# Mutating an antibody Fv against the flagellar protein FliL

The starting design was an antibody Fv modelled against two helical stretches of FliL, a flagellar protein from Ectothiorhodospira. All structures and changes in binding described here were computed, with nothing measured at the bench.

Target sequence: MKTSTYILPPLLAMMLLFASAQVAWAGDGDYPGYIALEPALVVNLDNPRRAQFLQIQAQFYVETAADAERVQRHMPVIRDRMITYFGGRDPDKVRGAQERERMRAEVLDHLREAMEETTGAPSVSNLYFTGFVVQ

Starting design: VH: EVQLVQSGAEVKKPGASVKVSCKASGYTSDYYAIYWVRQAPGQGLEWIGEIEIDWNVTNFNEKFKSRATLTVDTSTSTAYLELSSLRSEDTAVYYCARKGKEIYWGQGTLVTVSS VL: DIQMTQSPSSLSASVGDRVTITCKASQNISKFLAWFQQKPGKAPKGLIRSGKTLESGVPSRFSGSGSGTDFTLTISSLQPEDFATYYCQQYARRPWTFGQGTKVEIK

In silico complex, binder last:
Amino acid sequence: MKTSTYILPPLLAMMLLFASAQVAWAGDGDYPGYIALEPALVVNLDNPRRAQFLQIQAQFYVETAADAERVQRHMPVIRDRMITYFGGRDPDKVRGAQERERMRAEVLDHLREAMEETTGAPSVSNLYFTGFVVQ
Amino acid sequence: EVQLVQSGAEVKKPGASVKVSCKASGYTSDYYAIYWVRQAPGQGLEWIGEIEIDWNVTNFNEKFKSRATLTVDTSTSTAYLELSSLRSEDTAVYYCARKGKEIYWGQGTLVTVSS
Amino acid sequence: DIQMTQSPSSLSASVGDRVTITCKASQNISKFLAWFQQKPGKAPKGLIRSGKTLESGVPSRFSGSGSGTDFTLTISSLQPEDFATYYCQQYARRPWTFGQGTKVEIK
Repeated sequence: MKTSTYILPPLLAMMLLFASAQVAWAGDGDYPGYIALEPALVVNLDNPRRAQFLQIQAQFYVETAADAERVQRHMPVIRDRMITYFGGRDPDKVRGAQERERMRAEVLDHLREAMEETTGAPSVSNLYFTGFVVQ
Repeated sequence: EVQLVQSGAEVKKPGASVKVSCKASGYTSDYYAIYWVRQAPGQGLEWIGEIEIDWNVTNFNEKFKSRATLTVDTSTSTAYLELSSLRSEDTAVYYCARKGKEIYWGQGTLVTVSS
Repeated sequence: DIQMTQSPSSLSASVGDRVTITCKASQNISKFLAWFQQKPGKAPKGLIRSGKTLESGVPSRFSGSGSGTDFTLTISSLQPEDFATYYCQQYARRPWTFGQGTKVEIK
């Protein structure tokens, strides 16, 4: 029964492609660049009458490959701080462009603090919302 | 406890190169960078650059970028600064520092550039 | 590059004095400022990170304050071991930069 053992070559090719991709990403000077918040963040808002949610899509601007690696490796910390910052807010106080900009700047500072505490470097240079929807 | 031990003092002629080593003990899985800083006699501190240990990623102060090379040997936990085309104004104590949550400094390496 | 300016360049003080050193950044650095102590012939020692957070083992007579562009290091009651040069350093944006230093001398 030789036919079942011939599947190994495709898995080896996949592993080699994966290894090549990792080597390519270890380059110096490929930045600044962006890292997406994936999946989008969904948090509960404080509405005593009904469940309301805020859905956030964002990108993180990073200066160096090392900063990018710190952000990707510690994405759970970043997500936790964003949940803590946005969760439980008054739905009426998260609407509007001025409110969104104020929250963006403030949460960016919180993320930079968390990254500095975790890794020794602020790592995230800027934050951009690509989706910010109350539902 | 984290310690950084640097190589000994060096005397070089103008135009030569120097390679300073910085061996770290107490290696962890946390990310950290090795900073390189120098201090000319009677002067302040000047950041040369940094290297991220796990990824061999470097950033330089533009002043040094054309003459400095930062490397790491992860098997020995040793970082290296190489500075080429030495001039008398490169006479300084060269420090490495390990920056993670906290910062730990090496003892310094005096490099003297003289005829 | 972000320039860091310390004031004063030097000062003379007695044991027990309150000492204040200022550091001004040329751009907003939020709270990403460290303070270092250096004694002659010795490596720098971290005192404060994030503007006001004391490093491990640093005595409580040291405190930091400020955010944005204006920062202060305070020694509430100067001790004999505190006569040294003090540096601020920003780590908000590369390249990392130091202040020129403040030498604290025995009066």

Binder residues are marked HC (heavy chain) or LC (light chain), and unmarked residues belong to FliL. Numbering runs sequentially along each chain.

The heavy chain mainly covered the first stretch. HC Y31 lay against R70, R73 and H74, HC E52 formed a salt bridge with R70, and HC W55 rested on E69. The light chain took the second, with LC F32 and LC Y91 against E116 and the nearby loop residue P122, while LC R94 reached across to E63 and D67.

## 1. LC F32Y

The predicted effect of LC F32Y was strongly negative. This CDR-L1 phenylalanine had sat against R112, E116 and P122. Tyrosine adds only a hydroxyl, but the variant could not be placed reliably on FliL, so its contacts offered no explanation.

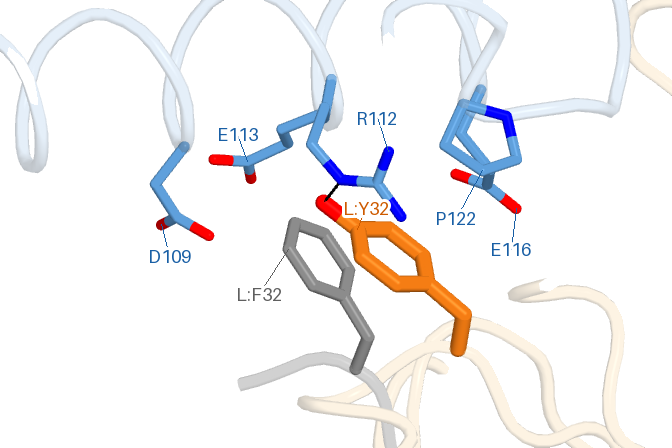
LC F32Y near D109, R112, E113, E116 and P122, with the old side chain gray, the new one orange and target residues blue. Dashes in these pictures mark polar contacts in a single prediction; the text goes by what most predictions agree on, which may be fewer bonds.

## 2. HC E52L/W55K

With HC E52L/W55K in CDR-H2, the modelled interaction became much stronger, and this variant became the best design so far. The leucine gave up the salt bridge to R70 and lay against A66 and E69. The lysine kept the tryptophan's contact with E69, offering a complementary charge, though it also approached the positive R73.

Elsewhere, HC D54 paired with R73 and LC W96 met A121, while the LC S30 hydrogen bond to D109 and the LC R94 salt bridge to E63 disappeared. The loop may have fitted the helix better, but neither mutation could be credited alone.

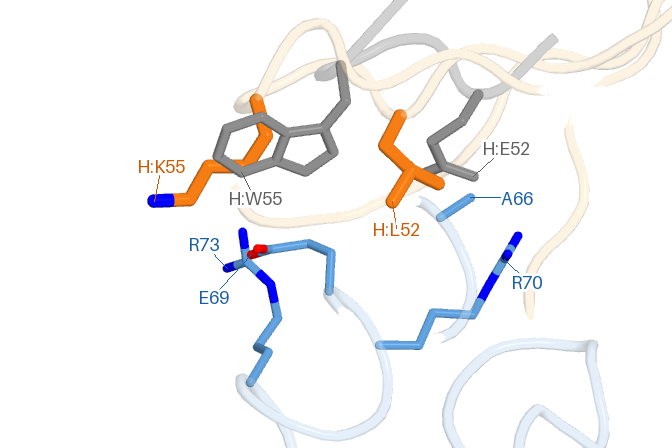
HC E52L/W55K beside target residues A66, E69, R70 and R73.

## 3. HC Y31R/N59K

Adding HC Y31R/N59K weakened the modelled interaction. In the best design so far, the CDR-H1 tyrosine hydrogen-bonded to R70 and touched R73 and T119. Arginine instead paired with E69, while HC K59 kept the asparagine's contact with T64. The pose shifted, and HC E50 lost its salt bridge to R70. The new charge pairing may not have repaid these losses, though the mutations were not separated.

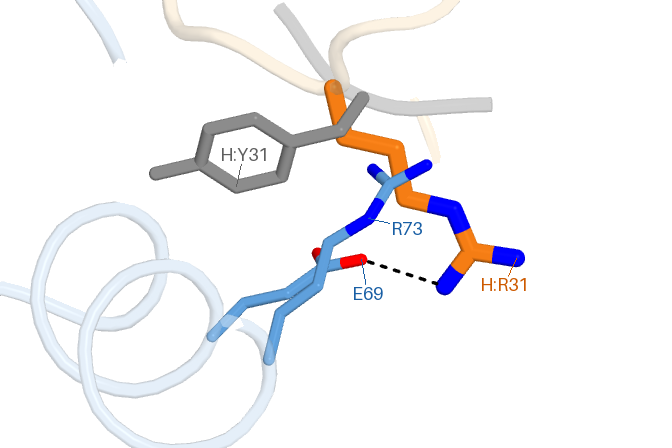
HC Y31R near target E69 and R73, with the old binder overlaid on the new pose.

## 4. LC A92D

LC A92D left the modelled interaction about the same and was not kept. In CDR-L3, a backbone hydrogen bond to R112 gave way to a salt bridge with the same residue, and LC R49 paired with E116. Trading one polar contact with R112 for another apparently brought little.

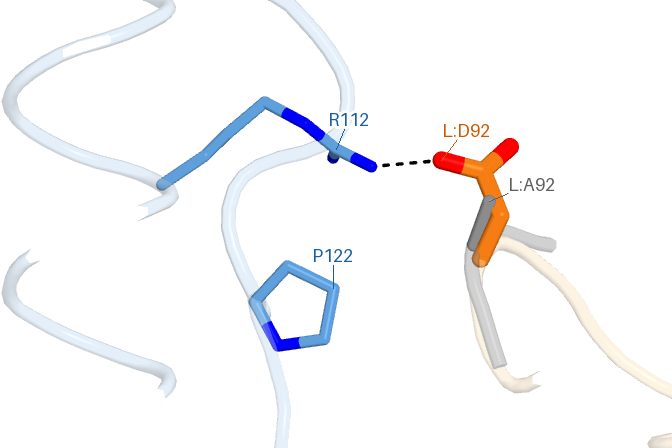
LC A92D with target R112 and P122.

## 5. LC F32H

LC F32H had a negative predicted effect. Histidine still touched R112 and P122, but it hydrogen-bonded to E116 where phenylalanine had packed against it. LC Y91 also lost P122, and LC R94 lost contacts with E63. The smaller, more polar ring probably filled this site less well.

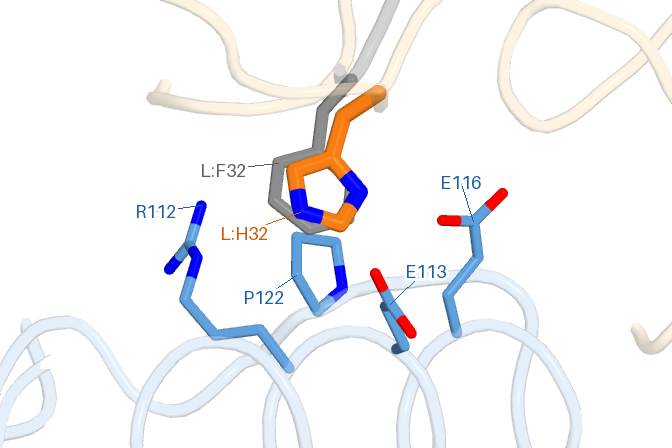
LC F32H among target R112, E113, E116 and P122.

## 6. LC Y91F

The modelled interaction grew much weaker with LC Y91F. Removing this CDR-L3 hydroxyl abolished its hydrogen bond to E116. The ring stayed against E116 but left P122, and LC R94 lost contacts with E63 and T64. The hydroxyl likely both satisfied the carboxylate and helped position the loop.

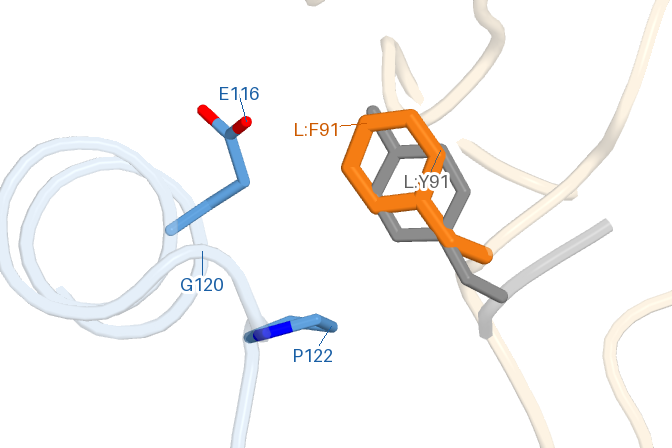
LC Y91F beside target E116, G120 and P122.

## 7. HC K101F

For HC K101F, in CDR-H3, the predicted effect was negative. Both side chains only grazed E117, so direct contacts explained little. A positive charge may have suited this acidic end of the helix better than an aromatic ring.

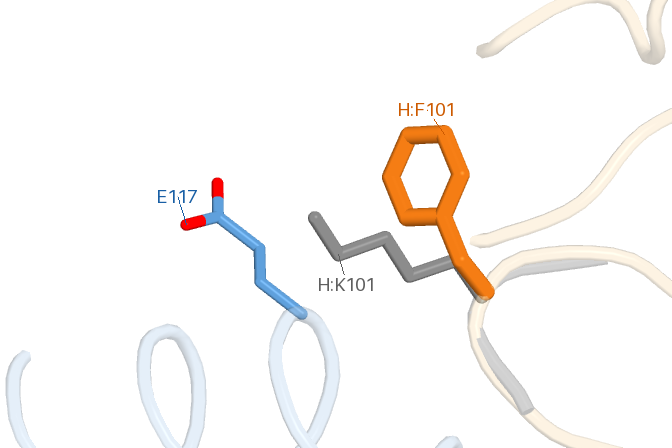
HC K101F next to target E117.

## 8. HC D54Q

HC D54Q made the modelled interaction weaker. The CDR-H2 aspartate had formed a salt bridge with R73, whereas the neutral glutamine found no lasting partner. Losing that charge pair was a plausible cause, although LC R94 also packed less against E63 and T64.

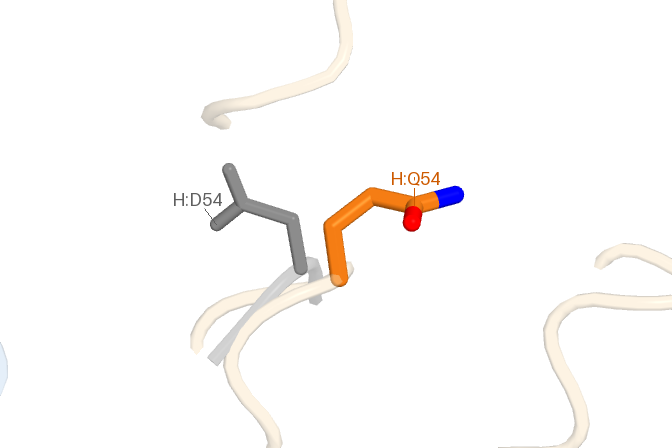
HC D54Q, with the old binder overlaid on the new pose and no target residue near enough to draw.

## 9. HC D54S/LC F32W

Together, HC D54S/LC F32W had a negative predicted effect. Serine merely brushed R73, with no salt bridge. Tryptophan kept the phenylalanine's partners and added E113, but LC A92 lost its backbone hydrogen bond to R112. The missing charge, the bulkier ring or both could have been responsible.

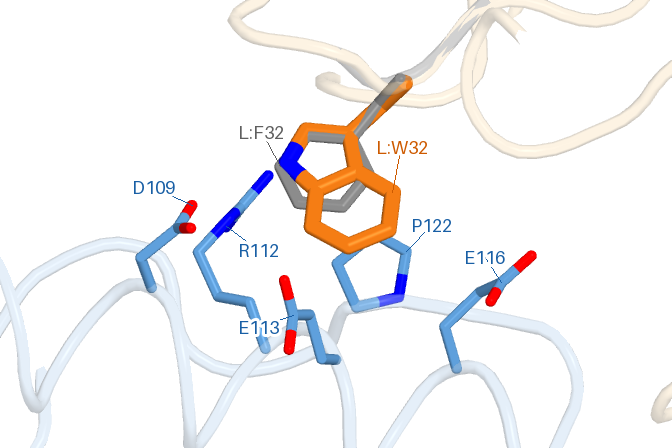
LC F32W near target D109, R112, E113, E116 and P122, with the old binder overlaid on the new pose.

## 10. HC L52G

HC L52G strengthened the modelled interaction and was carried forward in the new best design so far. Leucine had rested on A66 and E69, while glycine hardly reached A66. The pose shifted, bringing HC Y32 of CDR-H1 against E69, R70 and R73. In exchange, HC Y31 left R73, HC K55 left E69, and HC E50 lost its salt bridge to R70.

Removing the side chain probably gave the heavy chain room, or backbone freedom, to settle differently. A tyrosine ring is well suited to lying along long glutamate and arginine side chains, so the gain may have arisen away from the mutation itself.

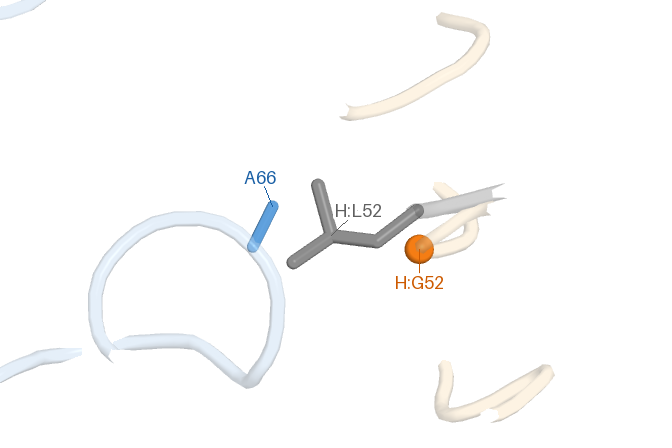
HC L52G beside target A66, with the old binder overlaid on the new pose.

## 11. LC F32Y

On this new background, LC F32Y weakened the modelled interaction. Tyrosine retained R112, E116 and P122, and replaced packing against E113 with a hydrogen bond to its backbone. Across the interface, HC E50 lost a hydrogen bond to T64. As with histidine, an added polar contact seemed a poor substitute for the fit of the plain ring.

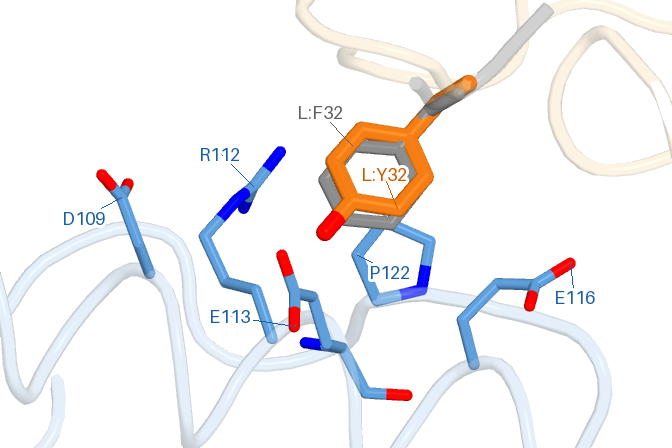
LC F32Y among target D109, R112, E113, E116 and P122.

## 12. HC K101W

The predicted effect of HC K101W was negative. The lysine now lay against T118, whereas tryptophan only skimmed E117 and T118, and nearby HC K99 lost its hydrogen bond to the G120 backbone. Like phenylalanine, it removed a charge while apparently finding no surface on which to bury its ring.

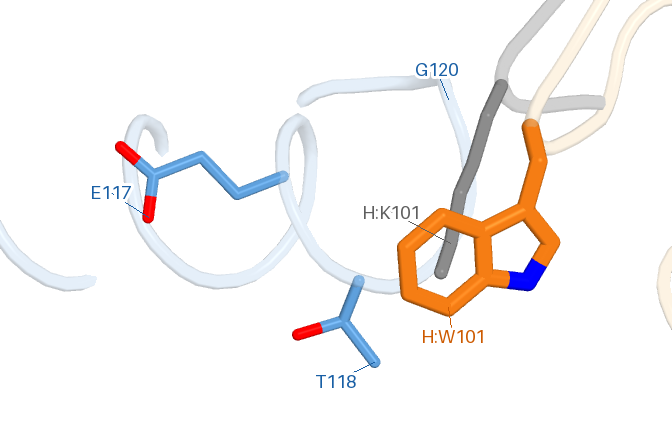
HC K101W near target E117, T118 and G120.

## 13. LC K31P

LC K31P was about neutral in predicted effect and was not retained. Proline kept this CDR-L1 position against E113, suggesting that the lysine's charge was dispensable here. Meanwhile, E116 lost its hydrogen bond from LC S50 and gained a salt bridge with LC R49.

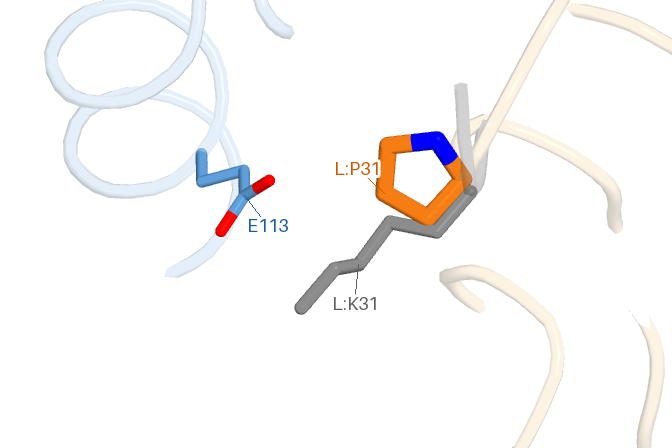
LC K31P beside target E113.

## 14. HC K99Q/LC K52S

With HC K99Q/LC K52S, the modelled interaction was essentially unchanged, and the best design so far stood. The CDR-H3 glutamine replaced lysine's hydrogen bond to the G120 backbone with bonds to R70 and the T119 backbone. LC position 52, in CDR-L2, made no consistent contact in either form. HC Y32 lost E69 while LC R49 paired with E116, so gains and losses may have balanced.

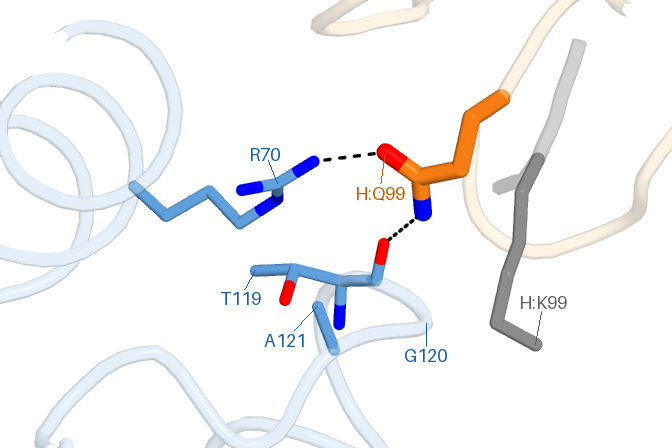
HC K99Q with target R70, T119, G120 and A121.

## The final design and what FliL wants from a binder

The best design overall was variant 10, which differed from the start by HC E52G/W55K and had a much stronger modelled interaction.

Final design: VH: EVQLVQSGAEVKKPGASVKVSCKASGYTSDYYAIYWVRQAPGQGLEWIGEIGIDKNVTNFNEKFKSRATLTVDTSTSTAYLELSSLRSEDTAVYYCARKGKEIYWGQGTLVTVSS VL: DIQMTQSPSSLSASVGDRVTITCKASQNISKFLAWFQQKPGKAPKGLIRSGKTLESGVPSRFSGSGSGTDFTLTISSLQPEDFATYYCQQYARRPWTFGQGTKVEIK

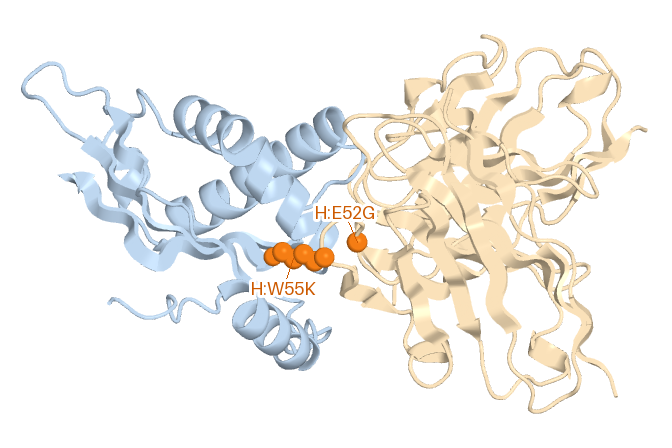
The final complex, with FliL pale blue, the binder pale orange and the HC E52G/W55K changes as orange spheres.

On the light chain, the predictions favored specific aromatics around E116 and P122. LC Y91 needed its hydroxyl, and LC F32 did better than tyrosine or histidine, despite the hydrogen bonds those could add. Tryptophan there was tested only alongside another mutation. LC R94 paired with the acidic E63 and D67 but was never varied.

On the heavy chain, they favored glycine over leucine at HC position 52, with HC Y32 lying across E69, R70 and R73, and lysine over large aromatics at HC position 101. HC K55 was never tested alone. Aspartate was preferred at HC position 54 while it paired with R73, but it ended beside the like-charged E69, so that preference may not hold in the final pose.

LC positions 31, 52 and 92 and HC position 99 tolerated the changes tried. Overall, the predictions favored leaving room at HC position 52, and avoiding both aromatic bulk at HC position 101 and changes to the LC F32 and LC Y91 pair.